The target is an SMI1/KNR4 family protein from Oshimavirus.

Target sequence: MTPMKEAFQGILPLVPKRCYLAMGYALDEEGNTYIFAEFDDGYDGFYLREEDSPDGLARLVNALRTFMASYESYDRAI

Starting minibinder sequence: EYFFMIVVNGNQLIIKIDNYTITLSDNDDGTMTVSITDDEDGDVLADVTVEDKEELAREVREALRSLSEETREDVIDLLIDFWDRVKN

Folding the sequences together gives this model.
């Protein structure tokens, strides 16, 4: 199993069903691999880029979990 | 340039890997439609409505024969997880 697949599978239950989430690998202009995540619910959005490393993936996942926890609480108040 | 990407957007899961795009869509009738294209030449490798996970796995394995077994099974595992999210 790839680390990115496992990360996505761990985040997916936190994503509201009407929302957009993308996670993946990409190349920068210099040909270096980086990882990214993008979230959008049609009103608010969130984009992260991190280095392609275990630490970078951990930071990406932590940021997504923090955002999702905050987002859910805020959305319920409305 | 994205060379591996997983997207969830409503009733669809989209996986981009190498030159392939795999889209799994919930049909709201207990079936799912899987579409697989080779983005390099536009070939449609699969475009089929499936009724269960075994049928889905079979179609994906056939269409993605050129990928490694590990990669192909990772794709299938992601698709099954999405199926479970939508149906359960």
């Amino acid at each position: 199993m790839t680390p990115m697949k496992e990360a996505f599978q761990g985040i997916l239950p936190l994503v509201p069903k009407r929302c957009y989430l993308a996670m993946g690998y990409a190349l920068d202009e210099e040909g270096n691999t980086y990882i990214f995540a993008e979230f959008d619910d049609g009103y608010d959005g969130f984009y992260l880029r991190e280095e392609d490393s275990p630490d970078g993936l951990a930071r990406l996942v932590n940021a997504l979990r923090t955002f999702m926890a905050s987002y859910e609480s805020y959305d319920r108040a409305i | 340039e994205y060379f591996f990407m997983i997207v969830v957007n409503g009733n669809q899961l989209i996986i981009k890997i190498d030159n392939y795009t795999i889209t799994l869509s919930d049909n709201d009738d207990g079936t799912m439609t899987v579409s697989i294209t080779d983005d390099e030449d536009g070939d449609v490798l699969a475009d089929v409505t499936v009724e269960d996970k075994e049928e889905l796995a079979r179609e994906v394995r056939e269409a993605l024969r050129s990928l490694s077994e590990e990669t192909r099974e990772d794709v299938i595992d992601l698709l099954i997880d999405f199926w479970d999210r939508v149906k359960n």

Nothing here comes from a binding experiment; every structure and every effect is predicted.

The first mutant carries M5I, in the binder's first strand. Our model estimates that this swap leaves binding about the same. Met5 rests against the target's Phe36, and so does isoleucine, which suggests that either a flexible or a branched hydrophobic side chain can serve here. The starting design remains the incumbent, the best design so far and the base for the next mutant.

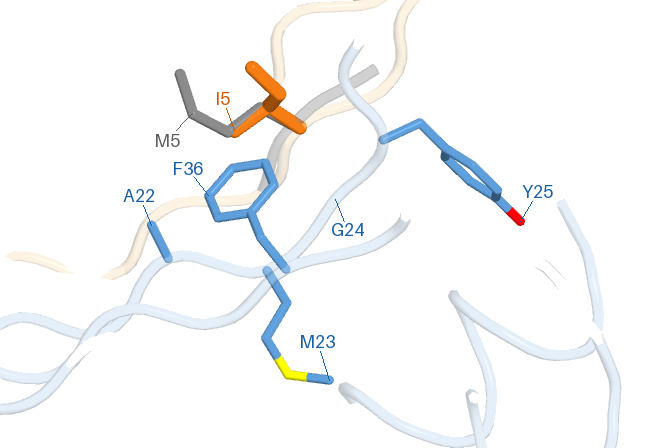
M5I beside target Ala22 to Tyr25 and Phe36, with the old side chain gray, the new one orange and target residues blue. These views use one predicted model apiece and draw its polar contacts as dashes; the text goes by what most predictions agree on, which may be fewer bonds.

Next come Y2D in the binder's opening loop, F4V in its first strand and R85Y in its second helix. Taken together, they are predicted to bind the target more tightly than the incumbent. Asp2 gives up tyrosine's packing against target Ala26 and Phe36. Val4 loses phenylalanine's packing on target Met4 and Tyr25 but keeps the backbone hydrogen bond to Tyr25. Tyr85, like arginine, lies against target Leu12 and Lys17, while its side chain bonds to the backbone of Val15 and Pro16 instead of Leu12 and Val15. No single swap can take the credit, and all three are carried forward.

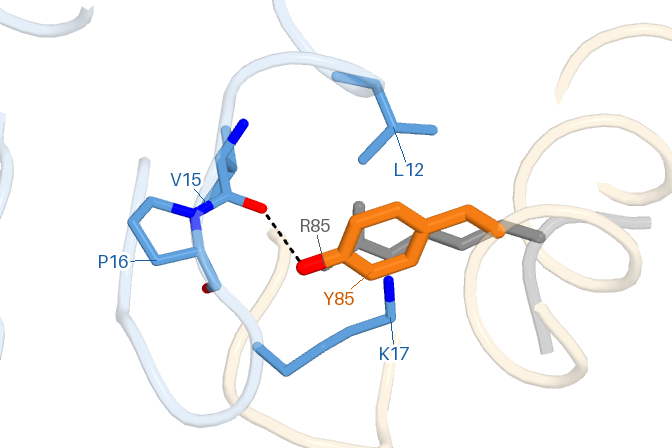
R85Y with target Leu12, Val15, Pro16 and Lys17.

Relative to the new incumbent, a mutant combining V7W, D74E and L78W is expected to bind far worse. In the first strand, Val7 covers target Tyr20 and Ala22, whereas Trp7 meets Leu12 and pairs with the backbone of Leu21. Binder Val4 also loses its bond to target Tyr25, hinting that the strand has slipped. In the second helix, Glu74 loses aspartate's salt bridge to target Lys5, although Trp78 reaches that lysine.

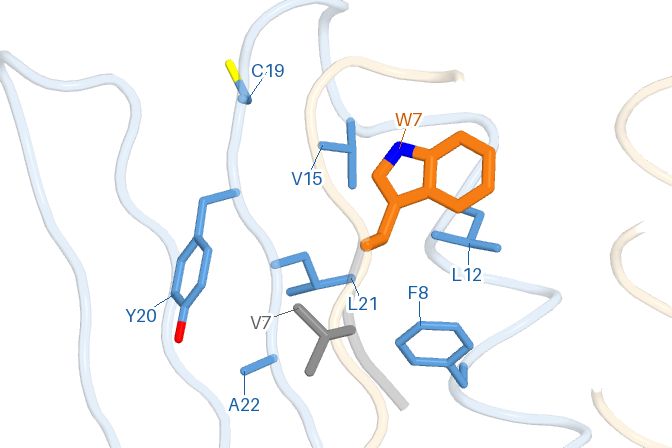
V7W among target Phe8, Leu12, Val15 and Cys19 to Ala22.

Our model estimates that D74N, in the second helix, boosts binding. The neutral amide still leans on target Lys5 but forms no salt bridge, so the local contacts do not explain the gain. The benefit may be indirect: binder Asp2 now settles against target Thr2 and Pro3 and hydrogen-bonds to the backbone of Met4. These residues lie at the start of a helix, where exposed backbone NH groups suit a carboxylate. D74N joins the incumbent.

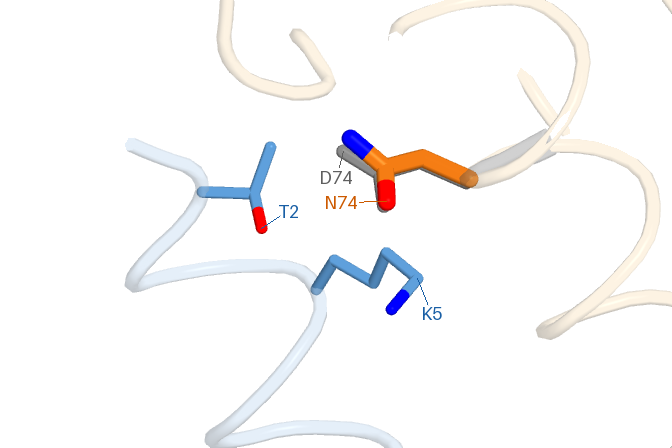
D74N near target Thr2 and Lys5.

Taken alone, the L13A mutant is predicted to bind less tightly than the incumbent. Leu13 reaches from the binder's second strand to target Phe8, while alanine makes no lasting contact with the target. A methyl group is probably too short to help bury that aromatic ring, and the leucine stays.

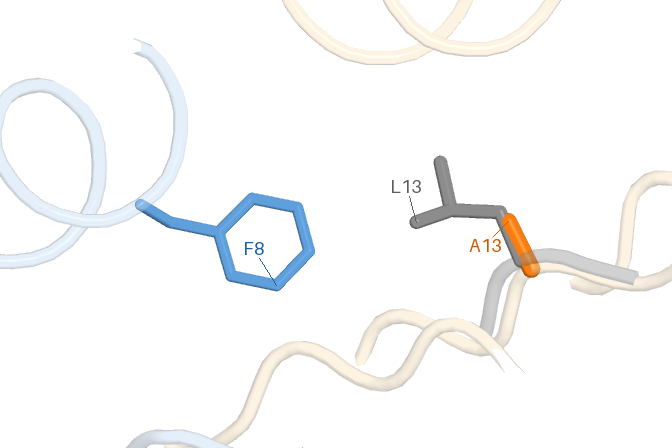
L13A and target Phe8.

Relative to the incumbent, the combination of F3Q, D81E and Y85H binds far worse in the model. Binder Phe3 lies against target Lys5, but Gln3 turns to Tyr25 and Thr33. In the second helix, Glu81 trades aspartate's hydrogen bond with target Gln9 for contact with Leu12. His85 lacks tyrosine's bonds to the backbone of target Val15 and Pro16, perhaps because it is shorter. Any of these losses could contribute.

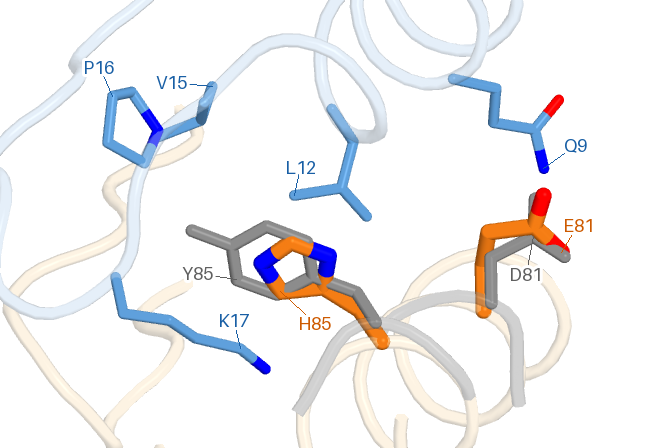
Y85H and D81E with target Gln9, Leu12 and Val15 to Lys17.

Our model estimates that D2W, V8W and G10Q together greatly diminish binding. Trp2 touches target Tyr25 but loses aspartate's hydrogen bonds to that residue and to the backbone of Met4 and Lys5. In the first strand, Val8 nestles among target Phe8, Leu12 and Leu21, whereas Trp8 sits on Tyr20. In the loop beyond, Gln10 loses glycine's backbone bond to target Cys19. The whole binder shifts, plausibly because both ends of its strand are disturbed.

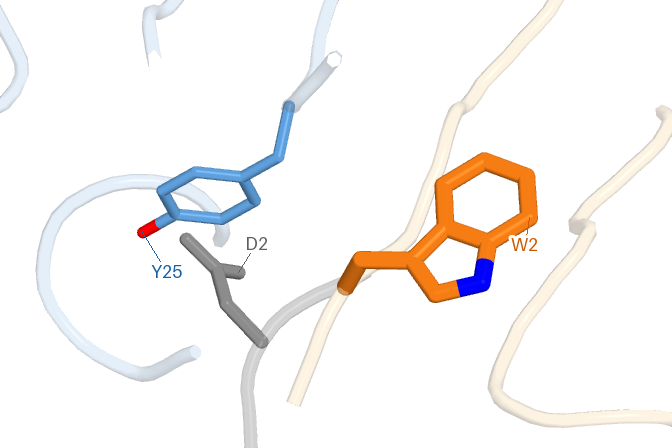
D2W beside target Tyr25, with the old binder laid onto the new pose.

Taken as a set, D2W, F3V and L13F are predicted to hold the target far less tightly than the incumbent. Trp2 finds no stable partner, and Val3 leaves target Lys5 and only grazes Tyr25. Phe13 still meets target Phe8, as leucine does, so the binder's opening loop is the likelier source of the loss.

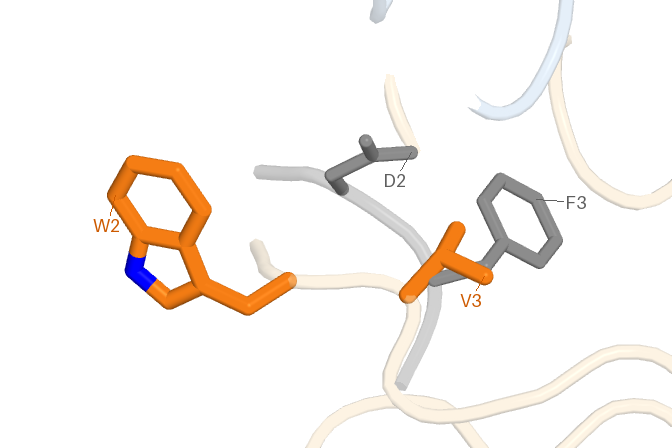
D2W and F3V, with the old binder laid onto the new pose and no target residue close enough to draw.

Relative to the incumbent, a mutant with D2K, N74W and Y85F is expected to bind much worse. Lys2 forms a salt bridge with target Asp52 but abandons the start of the target's helix, where it cannot accept hydrogen bonds as aspartate does. Trp74 stays on target Lys5. Phe85, lacking tyrosine's hydroxyl, loses the bonds to the backbone of target Val15 and Pro16. The new charge pair apparently cannot offset these changes.

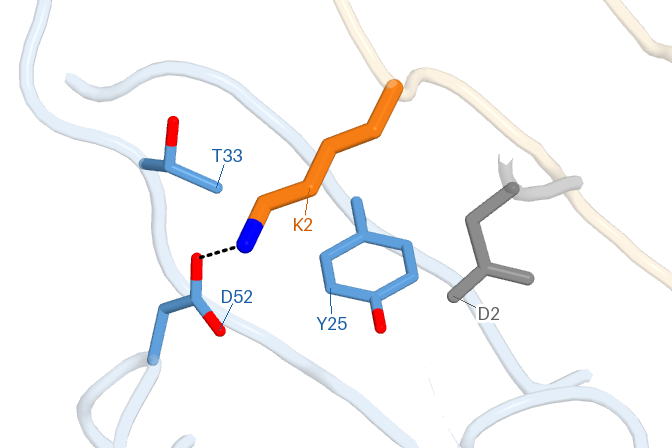
D2K with target Tyr25, Thr33 and Asp52, the old binder overlaid on the new pose.

Our model estimates that combining E1M, D2Y and I6A sharply reduces binding. The binder's first residue hardly meets the target in either form, while Tyr2 keeps none of aspartate's contacts. Ala6 retains isoleucine's contact with target Phe8 and its backbone bond to Met23, but nearby binder Met5 and Val8 lose their packing on target Phe36 and Leu21, respectively. Both the loop and the strand may be at fault.

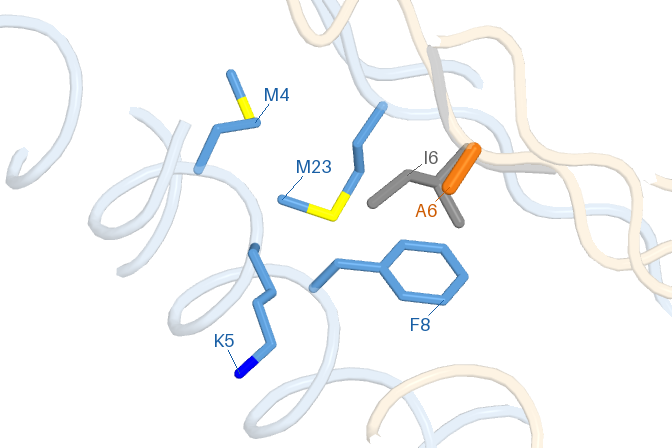
I6A among target Met4, Lys5, Phe8 and Met23.

Taken together, D2G, I6V and V8A give a mutant predicted to bind far less tightly than the incumbent. Gly2 has no side chain to engage the target's helix. Val6 moves from target Phe8 to Tyr20 and Ala22, and Ala8 merely brushes Cys19 and Tyr20. The binder is displaced, and its positions 4, 6 and 8 lose their backbone bonds. Side-chain fit may be what keeps this strand in register.

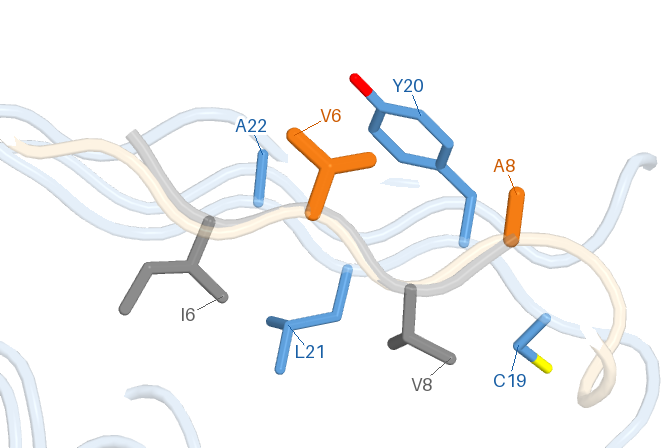
I6V and V8A by target Cys19 to Ala22, with the old binder laid onto the new pose.

Relative to the incumbent, the F3M, M5A and D81M mutant is computed to bind worse. Met3 preserves the contact with target Lys5, but Ala5 no longer reaches Phe36. Met81 lies across target Gln9, Leu12 and Pro13 at the cost of aspartate's hydrogen bond to Gln9. Binder Asp2 also lets go of target Thr2 and Pro3 and loses its bond to Met4. The added packing seems insufficient to compensate.

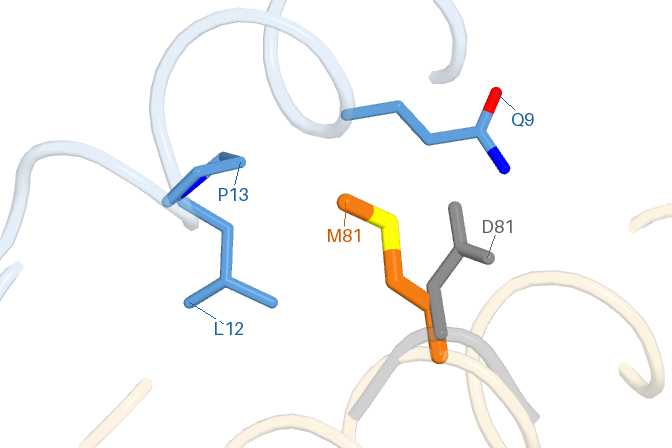
D81M with target Gln9, Leu12 and Pro13.

Our model estimates that V8A, N74Y and D81H jointly weaken binding by a large margin. The helix gains contacts: Tyr74 adds target Met1 and Thr2, and His81 spreads over Gln9, Leu12 and Pro13. Ala8, however, keeps only the backbone bond to target Leu21, losing valine's hydrophobic packing, and binder Asp2 again loosens its hold. Extra contact elsewhere may be a poor exchange for a well-filled hydrophobic site.

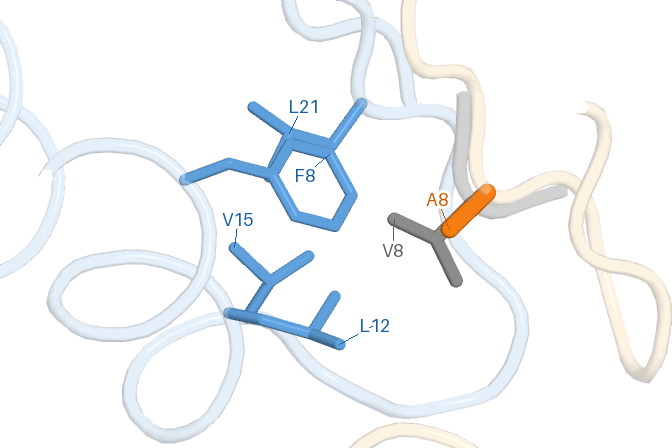
V8A among target Phe8, Leu12, Val15 and Leu21.

Taken alone, the I6V mutant may well bind as tightly as the incumbent, according to the model. Valine is one carbon smaller but shares isoleucine's strand-friendly branching, and it keeps both the contact with target Phe8 and the backbone bond to Met23. This suggests that I6V alone does not account for the displacement seen alongside D2G and V8A. With no clear gain, the incumbent keeps Ile6.

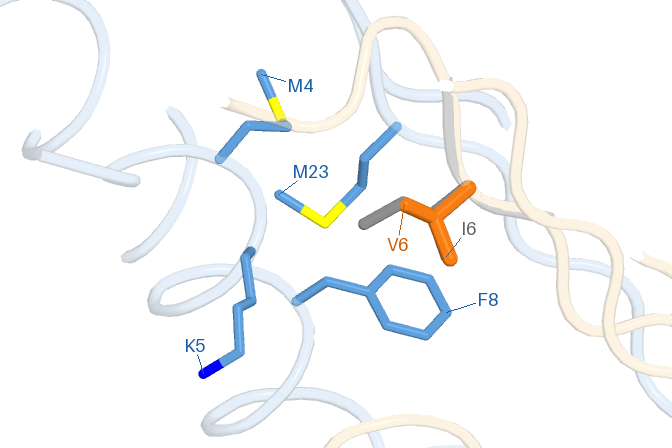
I6V with target Met4, Lys5, Phe8 and Met23.

Relative to the incumbent, F3W is predicted to bind far worse. Phenylalanine rests on target Lys5, whereas tryptophan only skims Tyr25. Its binder neighbor Asp2 loses contact with target Thr2 and Pro3, along with the bond to Met4. The larger ring probably cannot sit where phenylalanine does and unsettles the loop, so even an exchange of one aromatic for another can be costly.

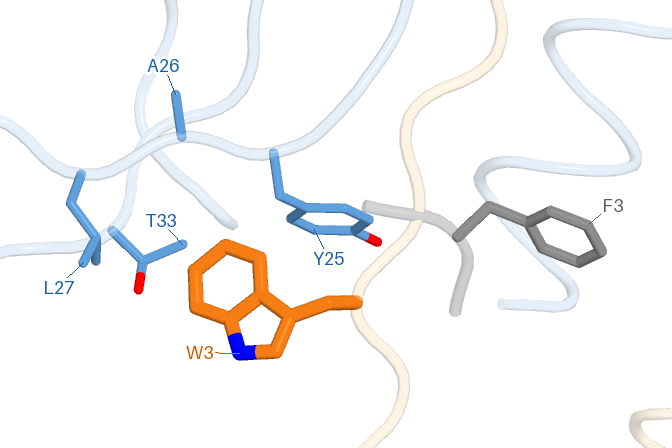
F3W near target Tyr25, Ala26, Leu27 and Thr33, the old binder overlaid on the new pose.

Our model estimates that D2V, F3I and Y85I together diminish binding severely. Val2 has no persistent target contact, and Ile3 only grazes target Lys5 and Tyr25. Ile85 touches target Leu12 and Pro13 but loses the hydrogen bonds to Val15, Pro16 and Lys17. Hydrocarbon side chains at binder positions 2 and 85 seem poorly matched to the exposed target backbone there.

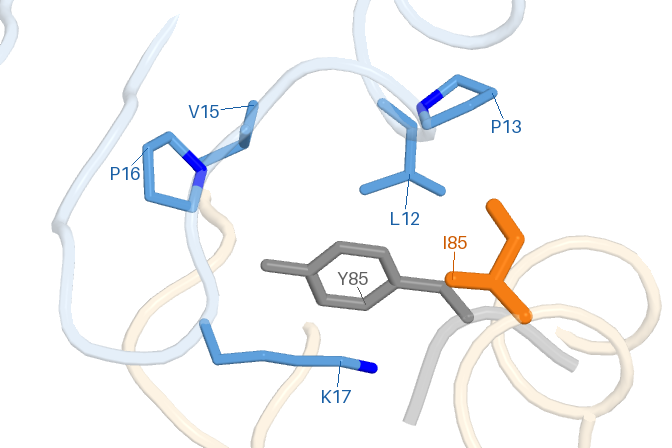
Y85I with target Leu12, Pro13 and Val15 to Lys17.

Taken as a group, V7Y, V8F and D77Q are expected to bind much less tightly than the incumbent. Both new aromatics keep the valines' partners, and binder Phe8 even adds target Val15. In the second helix, though, Gln77 loses aspartate's salt bridge to target Lys5 and hydrogen bond to Gln9, while binder Asp2 comes away from target Pro3 and Met4. The missing charge is a plausible cause, but crowding by the rings cannot be excluded.

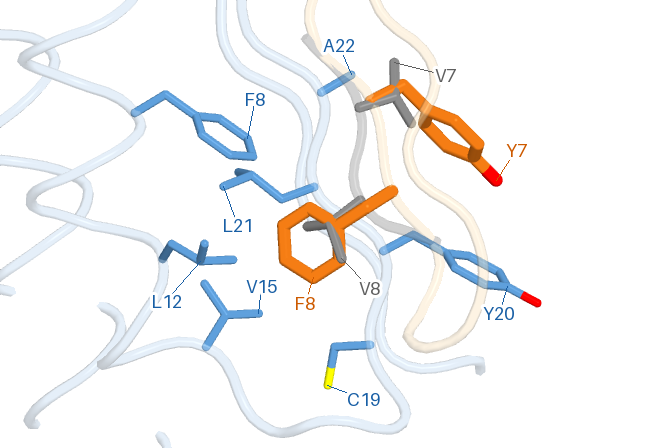
V8F and V7Y among target Phe8, Leu12, Val15 and Cys19 to Ala22.

Relative to the incumbent, G10P binds far worse in the model. Gly10 makes a backbone hydrogen bond with target Cys19; proline touches Arg18 and Cys19 but loses that bond. Proline has no amide hydrogen and restricts the backbone, and either property could spoil this loop's fit. At the strand's other end, binder Asp2 also loses contacts with the start of the target's helix.

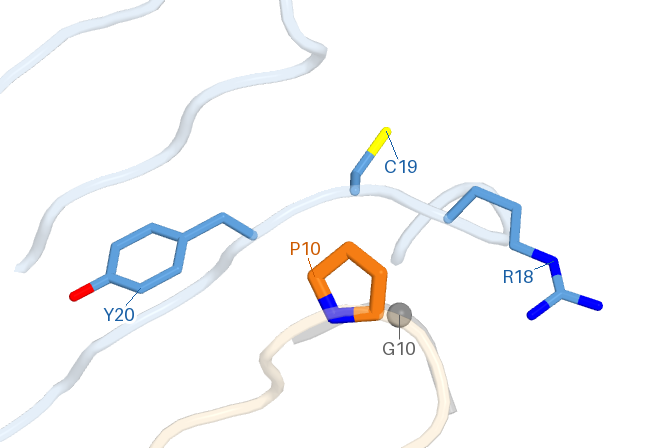
G10P beside target Arg18, Cys19 and Tyr20.

Our model estimates that a mutant with F3S, I6V and D77E binds far more weakly. Ser3 loses phenylalanine's contact with target Lys5, and binder Asp2 slips again. The longer Glu77 keeps the salt bridge to target Lys5 but loses the packing against it and the hydrogen bond to Gln9. Val6 retains isoleucine's contacts and is tolerated alone, so suspicion falls on the other two swaps.

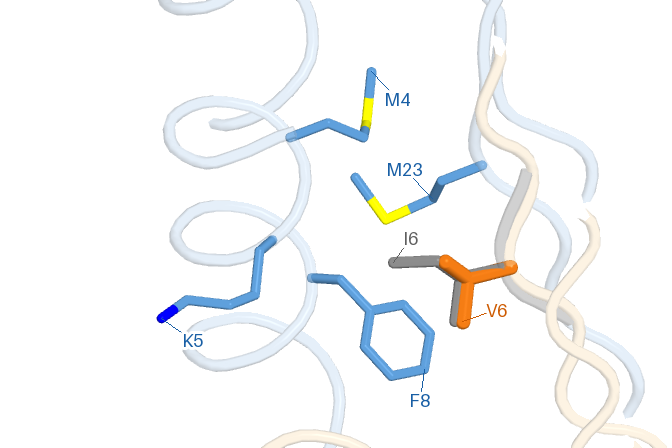
I6V among target Met4, Lys5, Phe8 and Met23.

The best design overall is the incumbent carrying Y2D, F4V, D74N and R85Y. It is predicted to bind far better than the starting design, and its interface is modelled with confidence.

Final sequence: EDFVMIVVNGNQLIIKIDNYTITLSDNDDGTMTVSITDDEDGDVLADVTVEDKEELAREVREALRSLSEETRENVIDLLIDFWDYVKN

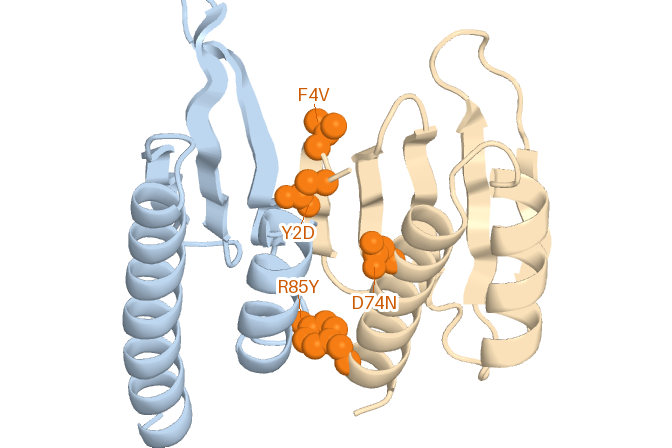
The final complex, with the target pale blue, the binder pale orange and the side chains changed by Y2D, F4V, D74N and R85Y as orange spheres.

The predictions favor a binder that lays a strand along the target's own, with backbone bonds from binder positions 4, 6, 8 and 10 to target Tyr25, Met23, Leu21 and Cys19. Medium-sized hydrophobic side chains at binder positions 6, 8, 13 and 78 gather around target Phe8. Isoleucine or valine serves at binder position 6, and methionine or isoleucine at position 5, opposite target Phe36.

Around this core, the predictions favor well-placed polar groups. Binder Asp2 caps the start of the target's helix, with Phe3 beside it resting on target Lys5. Binder Asp77 engages target Lys5 and Gln9, Asp81 bonds to the same glutamine, and Tyr85 offers its hydroxyl to the backbone of target Val15 and Pro16. The case for these three aspartates and the tyrosine, like that for binder Val8, rests on mutants with several swaps. The preference for asparagine over aspartate at position 74 comes from a single swap.

The clearest things to avoid in the binder are tryptophan at position 3, proline at 10 and alanine at 13, each of which lowers predicted binding on its own. Combinations that replace Asp2, or put alanine or an aromatic at position 8, also fare badly in the model, even when they gain contacts elsewhere.